# Mutational analysis of a nanobody against a Methanocella CRM domain-containing protein

Target, a CRM domain-containing protein from Methanocella: METKRILELRGQAAKIEASTHVGKNGVTPSLIDELKRQLKDNKLIKVKLLKSAVEAMPREELAKELAEKTRSELIEVKGNTVVLFKR

Starting nanobody (VHH): QVQLVESGGGLVQPGGSLRLSCAASGFTFSSYVMYWVRQPPGKGLEWVSGINDDGSEKIYADSVEGRFTIIRDNDKKMVYLQMTSLKTEDTAVYYCAKGGPYFSIRNLLYEGQGTQVTVSS

Predicted complex (target, then binder):
Amino acid sequence: METKRILELRGQAAKIEASTHVGKNGVTPSLIDELKRQLKDNKLIKVKLLKSAVEAMPREELAKELAEKTRSELIEVKGNTVVLFKR
Amino acid sequence: QVQLVESGGGLVQPGGSLRLSCAASGFTFSSYVMYWVRQPPGKGLEWVSGINDDGSEKIYADSVEGRFTIIRDNDKKMVYLQMTSLKTEDTAVYYCAKGGPYFSIRNLLYEGQGTQVTVSS
């Protein structure tokens, strides 16, 4: 994905709120199925990582796993929020 | 059939406190995330707080974090919202909503009449 496009998507993501929070159970198949449905509907989604999730696995690793398992683009990791995009 | 009955709203001054209650029936209460959502005058619904199935994890919208506390009692099938340091911006109809098995605001079910909270000097 081109750098210009990533910057545009980050600008859009600043205006959306997190629709899903990842807690102590981390990245589960049922969570991934839900995120795939959200990505189908909205293309660009924001996911917040709760303290318990980050304590179990670093936020960069969680973000990478979320993108890989949803087959989406990792647009941004900022604080404990992750932005995913699927064309 | 799912039933959610909210109560505890009222008129308070800025800086005041209220505790909202939600009585739930018609589903396996302990299996689902529960949310409070609200509708300010002339605006759409916005989520306020959520609590996971066993109450071990709680989430809050940025605008209420530090001021509101969500609590659930699975034996009594109740959800509560303890509100403190209330602001005029908190004026809304508050609804209890049934979620899914994880924290997601997609497909929230809110069936109750809501309870009016009015914060005014």
């Amino acid at each position: 994905m081109e750098t210009k496009r990533i910057l545009e998507l980050r600008g859009q993501a600043a205006k959306i709120e997190a629709s899903t929070h990842v807690g102590k159970n981390g990245v589960t198949p049922s969570l991934i199925d839900e995120l795939k449905r959200q990505l189908k509907d909205n293309k660009l989604i924001k996911v917040k990582l709760l303290k318990s999730a980050v304590e179990a696995m670093p936020r960069e690793e969680l973000a990478k796993e979320l993108a890989e398992k949803t087959r989406s683009e990792l647009i941004e990791v900022k604080g404990n929020t992750v932005v995913l995009f699927k064309r | 059939q799912v039933q959610l009955v909210e109560s505890g709203g009222g008129l308070v001054q800025p800086g005041g406190s209220l505790r909202l209650s939600c009585a739930a029936s018609g589903f396996t209460f302990s299996s689902y995330v529960m949310y409070w959502v609200r509708q300010p005058p002339g605006k759409g619904l916005e989520w306020v707080s959520g609590i996971n199935d066993d109450g071990s994890e709680k989430i809050y919208a940025d605008s209420v974090e530090g001021r509101f506390t969500i609590i659930r009692d699975n034996d009594k099938k109740m959800v509560y919202l303890q509100m403190t340091s209330l602001k005029t911006e908190d004026t809304a109809v508050y609804y209890c909503a049934k979620g899914g098995p994880y924290f997601s605001i997609r497909n929230l079910l809110y069936e109750g009449q809501g309870t009016q909270v009015t914060v005014s000097s």

The site comprised target strand residues T20 and H21, nearby loop residues including S19, G23, K24 and L50, and helical residues including S30, E34, Q38 and S52. The binder's CDR2 faced target K24, while its CDR3 paired with the backbone of target S19 and H21 and reached the helix bearing E34. Numbering is sequential along each chain and follows no antibody scheme.

All structures and outcomes described here are computed predictions, unverified by experiment. Each design was built on and compared with the best one so far, termed the template.

## CDR3 along the target strand and helix

After mutation of F to I at position 103, the binder was predicted to bind far more loosely. Binder F103 had rested against target H21 and L50 and shared a backbone hydrogen bond with H21. The variant could not be placed reliably, suggesting that a β-branched side chain substituted poorly for the ring.

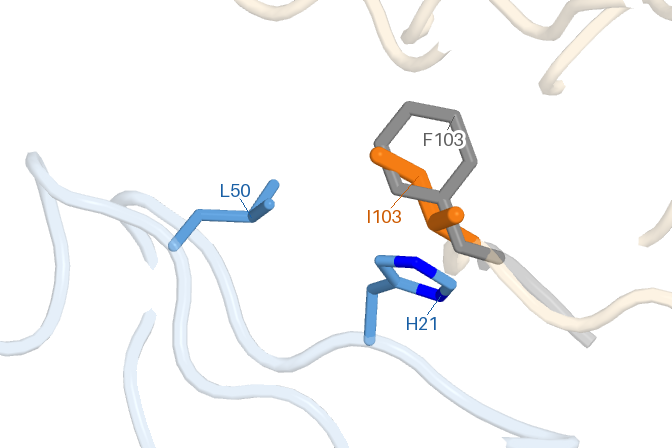
F to I at position 103 near target H21 and L50, with the old side chain gray, the new one orange and target residues blue. In every panel, a dashed line is a polar contact in that particular model; the text goes by what most predictions agree on, which may be fewer bonds.

With R to N at position 106, modelled binding held about steady, and the template was kept. Arginine had lain against target Q38; asparagine preserved that contact and added a hydrogen bond to it, without evident benefit.

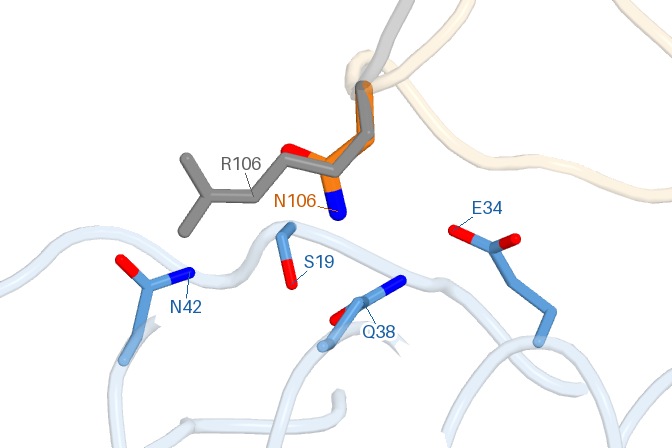
R to N at position 106, with target S19, E34, Q38 and N42.

Mutation of F to G at position 103 yielded a binder predicted to grip the target far less firmly. Glycine left no side chain to cover target H21 and L50, which may explain why no dependable binding mode emerged.

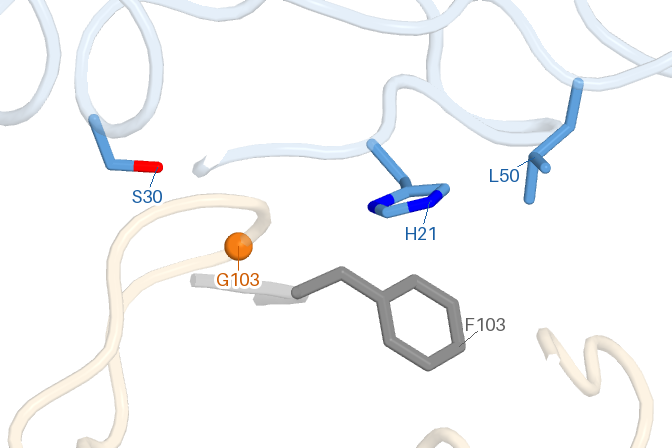
F to G at position 103, overlaid on the template's pose, with target H21, S30 and L50.

Given F to L at position 103, the design was expected to fall short of the template. Its placement was uncertain, and hydrophobicity alone seemed insufficient to replace the flat ring against target H21 and L50.

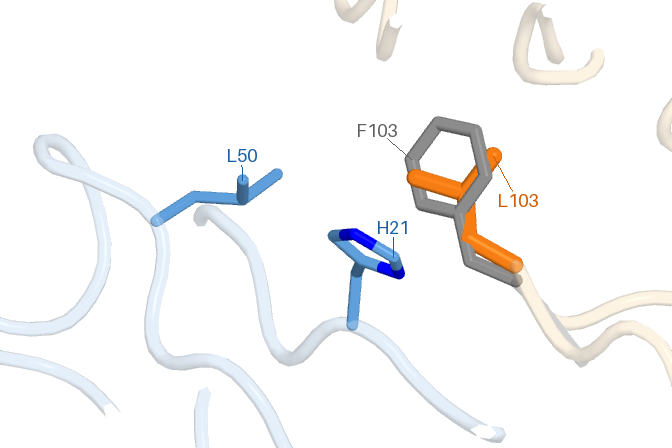
F to L at position 103, with target H21 and L50.

Per the model, Y to F at position 102 probably enhanced recognition of the target. The ring still met target S30 and E34 and now also touched L31, while binder R106 gained a salt bridge to target E34. Removing the hydroxyl plausibly suited the nonpolar leucine. This design became the template.

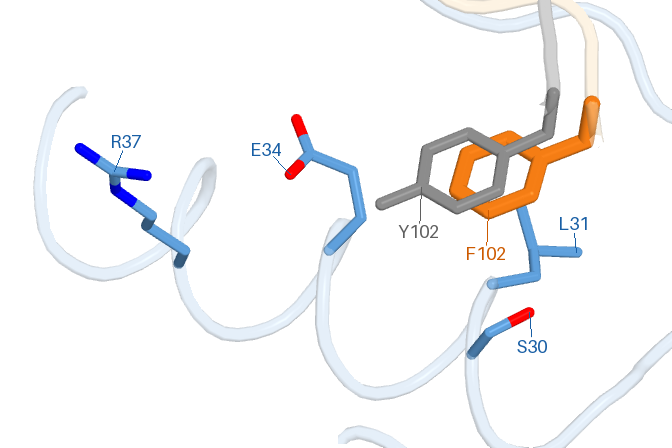
Y to F at position 102, with target S30, L31, E34 and R37.

## The CDR2 face and the CDR3 backbone

When N to D at position 52 was introduced, the computed complex was tighter. Asparagine had only grazed target K24, whereas the similarly sized aspartate formed a salt bridge with it. This apparently outweighed changes at binder R106, which left target Q38 and approached the like-charged R37. The mutation was carried forward.

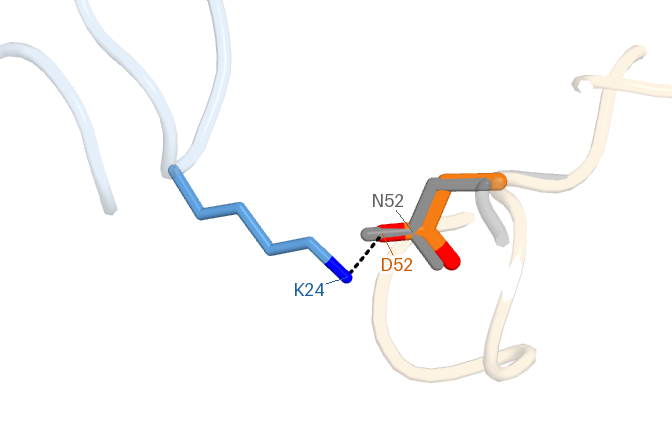
N to D at position 52, with target K24.

After E to T at position 57, I to L at 59 and F to Y at 102, predicted binding was far looser, and no reliable complex emerged. In the template, binder E57 had lain against target G23 and K24 and hydrogen-bonded to S52 and the K24 backbone, while binder I59 covered target H21 and L50. Disturbing either could have added to the cost of restoring tyrosine.

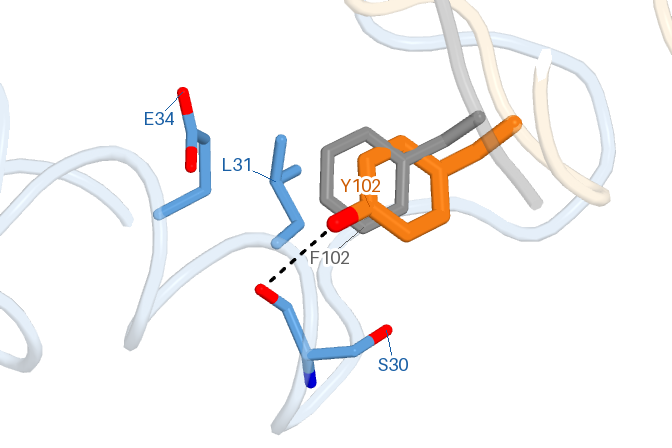
F to Y at position 102, with target S30, L31 and E34.

With G to V at position 100 and I to T at 105, modelled binding was essentially unchanged, and neither was adopted. Position 100 made no persistent contact with either residue. Threonine lost isoleucine's packing against target S19 but kept the backbone hydrogen bond, suggesting that this packing was dispensable.

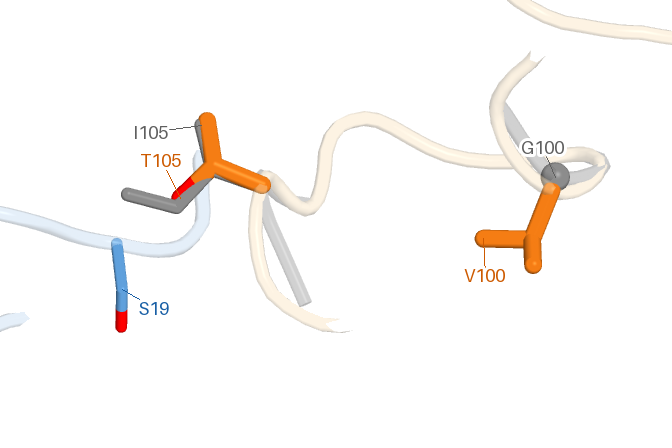
I to T at position 105 and G to V at 100, with target S19.

Combining D to N at position 52 with I to P at 105 gave a far weaker predicted grip. The salt bridge from position 52 to target K24 disappeared. Proline, which has no amide hydrogen, still touched target S19 but lost the backbone hydrogen bond. Both losses probably contributed.

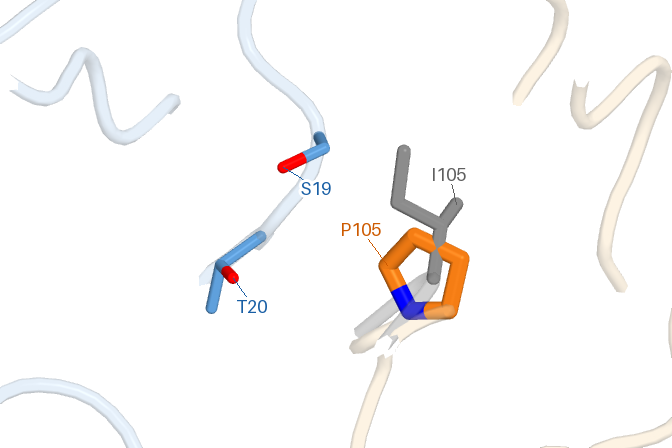
I to P at position 105, with target S19 and T20.

Given I to N at position 59 and I to Q at 105, the design was expected to fall far short of the template, and its position on the target was unresolved. A polar amide may have been ill suited to target H21 and L50, where binder I59 had sat, although glutamine could also have disturbed the pairing with target S19.

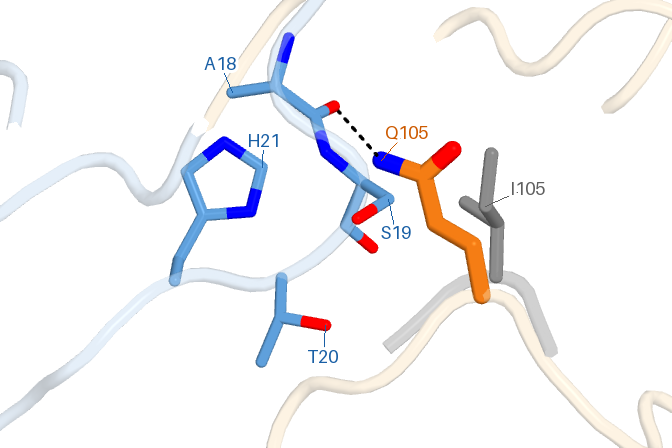
I to Q at position 105, with target A18, S19, T20 and H21.

Per the model, G to V at position 100, I to T at 105 and N to S at 107 together probably enhanced recognition. Unlike asparagine, which had no lasting contact, binder S107 hydrogen-bonded to target E34 and R37. Binder T105 added a hydrogen bond to the target S19 backbone, and binder R106 exchanged its salt bridge to target E34 and proximity to R37 for packing against S19 and Q38. Because the first two mutations had been neutral as a pair, serine appeared to make the difference in this background. All three entered the template.

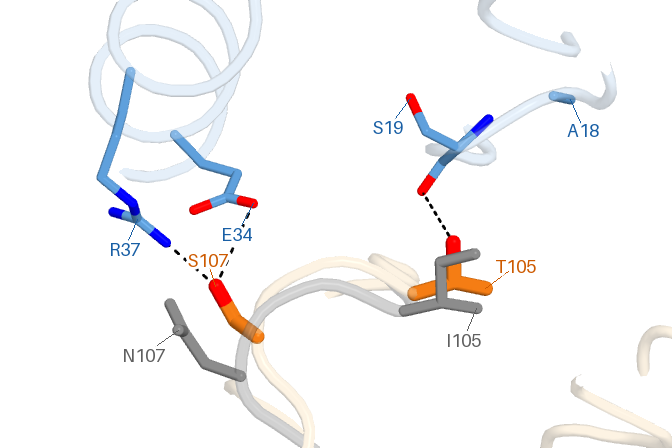
I to T at position 105 and N to S at 107, with target A18, S19, E34 and R37.

## The interface core and its periphery

When D to E at position 52, E to R at 57 and F to E at 103 were introduced, the computed complex was far weaker and had no dependable geometry. Possible causes included a longer acid or a new positive charge beside target K24, and a carboxylate replacing the ring against target L50.

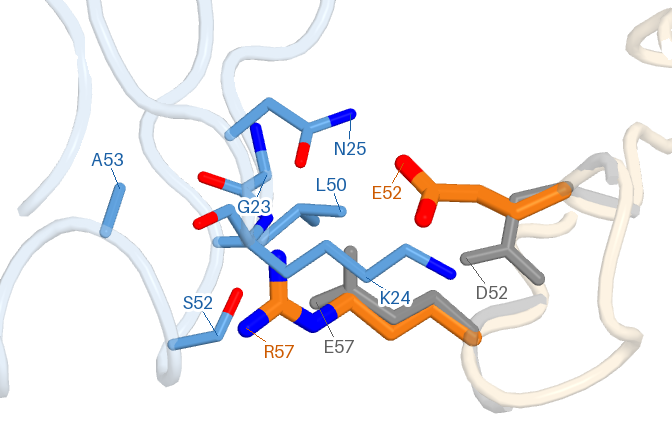
E to R at position 57 and D to E at 52, overlaid on the template's pose, with target G23, K24, L50 and S52.

After V to T at position 33 and L to Q at 109, the binder was predicted to bind more tightly. Neither position made sustained contact with the target before or after, so the contacts did not explain the gain. Both polar replacements were carried forward.

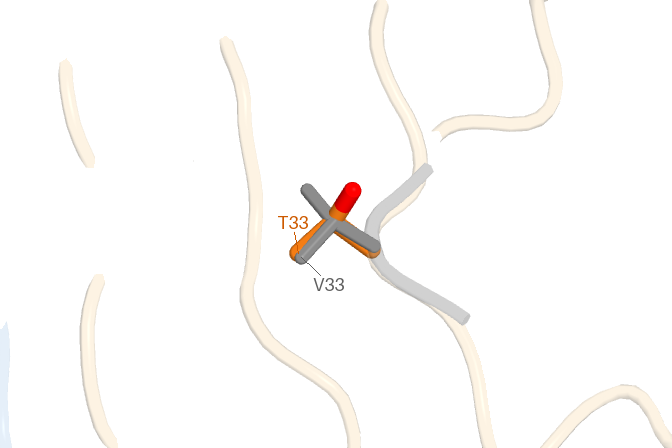
V to T at position 33, with no target residue near enough to be drawn.

With D to K at position 52, P to E at 101 and T to R at 105, modelled binding deteriorated sharply, leaving no credible placement. Lysine probably repelled target K24, the former partner of binder D52. Removing proline might also have loosened CDR3, and arginine might have crowded target S19.

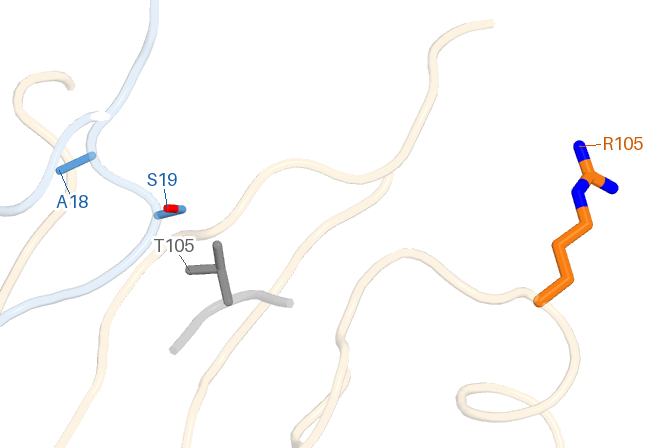
T to R at position 105, overlaid on the template's pose, with target A18 and S19.

Mutation of I to M at position 59 yielded a binder expected to hold the target far less firmly. The variant could not be positioned with confidence. Since methionine is also hydrophobic, the surface formed by target H21 and L50 seemed to prefer isoleucine's compact, branched shape.

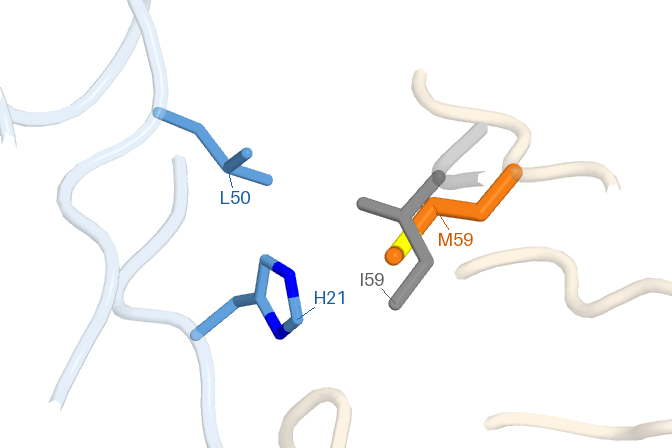
I to M at position 59, with target H21 and L50.

Given D to S at position 52, I to T at 59 and P to T at 101, expected binding fell well below the template's, with no settled arrangement. The design removed a charge that had paired with target K24 and reduced the nonpolar surface facing target H21 and L50. Binder P101 had made no stable contact, and the individual effects could not be separated.

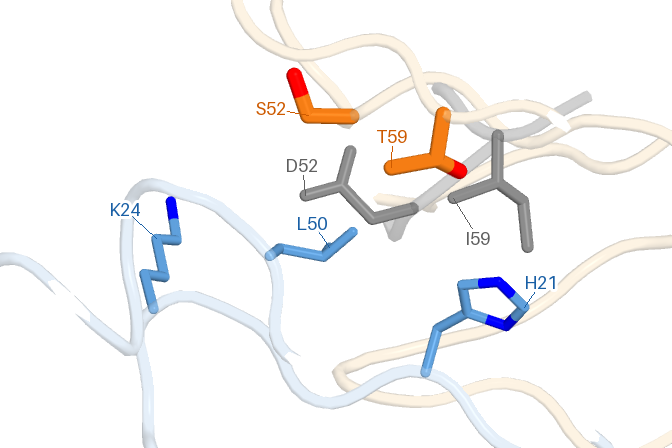
I to T at position 59 and D to S at 52, with target H21, K24 and L50.

Per the model, E to L at position 57 with F to I at 102 probably impaired recognition severely. Leucine still touched target G23 and K24, but lost contact with L50 and the hydrogen bonds to target S52 and the K24 backbone. Isoleucine retained target L31 and E34 but no longer reached S30. Either set of losses could have been responsible.

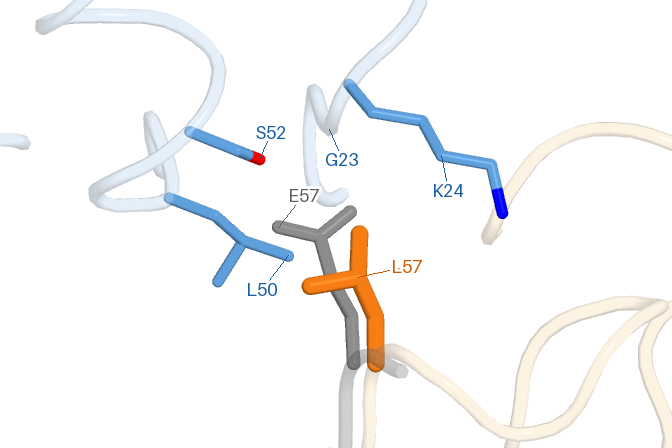
E to L at position 57, with target G23, K24, L50 and S52.

When F to L at position 103 was introduced into the current template, the computed complex was far weaker. Leucine kept the packing and backbone hydrogen bond with target H21 but missed L50. Binder S104 also lost its hold on target E34 while gaining a hydrogen bond to the S19 backbone. The ring thus appeared to bridge target H21 and L50 and help position the adjoining loop.

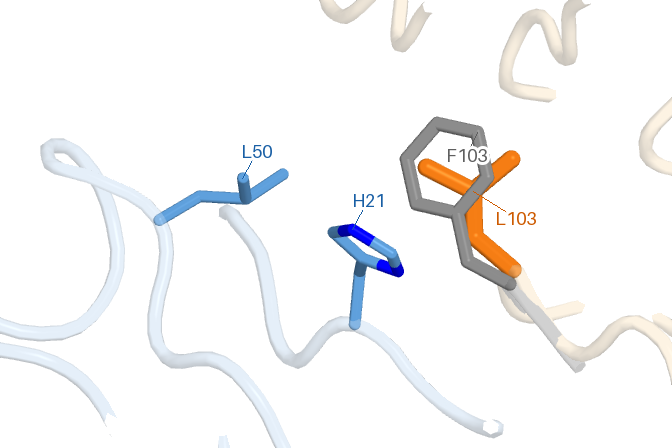
F to L at position 103, beside target H21 and L50.

## The assembled interface

The best design arose from V to T at position 33 and L to Q at 109, and also carried D52, V100, F102, T105 and S107. It was predicted to bind far better than the starting nanobody, through a confidently modelled interface.

Final nanobody: QVQLVESGGGLVQPGGSLRLSCAASGFTFSSYTMYWVRQPPGKGLEWVSGIDDDGSEKIYADSVEGRFTIIRDNDKKMVYLQMTSLKTEDTAVYYCAKGVPFFSTRSLQYEGQGTQVTVSS

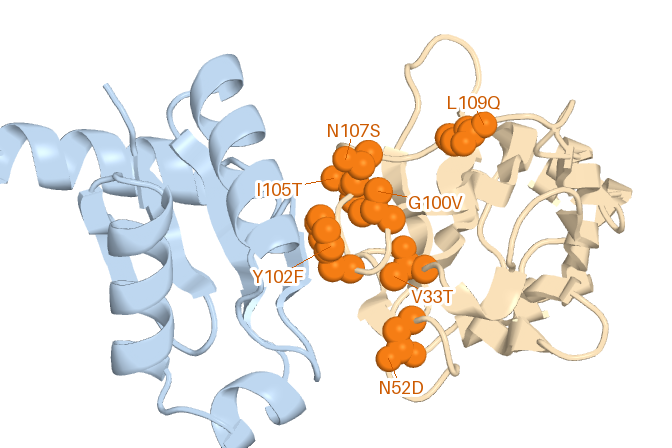
The whole final complex, with the target pale blue, the binder pale orange and side chains that differ from the start as orange spheres.

The predictions favored closely fitting nonpolar binder residues: phenylalanine at 103 and isoleucine at 59 against target H21 and L50, and phenylalanine at 102 against target S30, L31 and E34. Target K24 was best met by an acidic cluster, with binder D52, D53 and D54 forming salt bridges and binder E57 hydrogen-bonding to the lysine's backbone and to target S52. Along CDR3, the favored design paired the backbone at 103 and 105 with target H21 and S19, and offered small hydroxyl side chains at 104, 105 and 107.

The predictions disfavored replacing binder F103 or I59, even with other hydrophobic residues. They also argued against losing the acid at 52 or 57 and against proline at 105, although those mutations were examined only alongside others.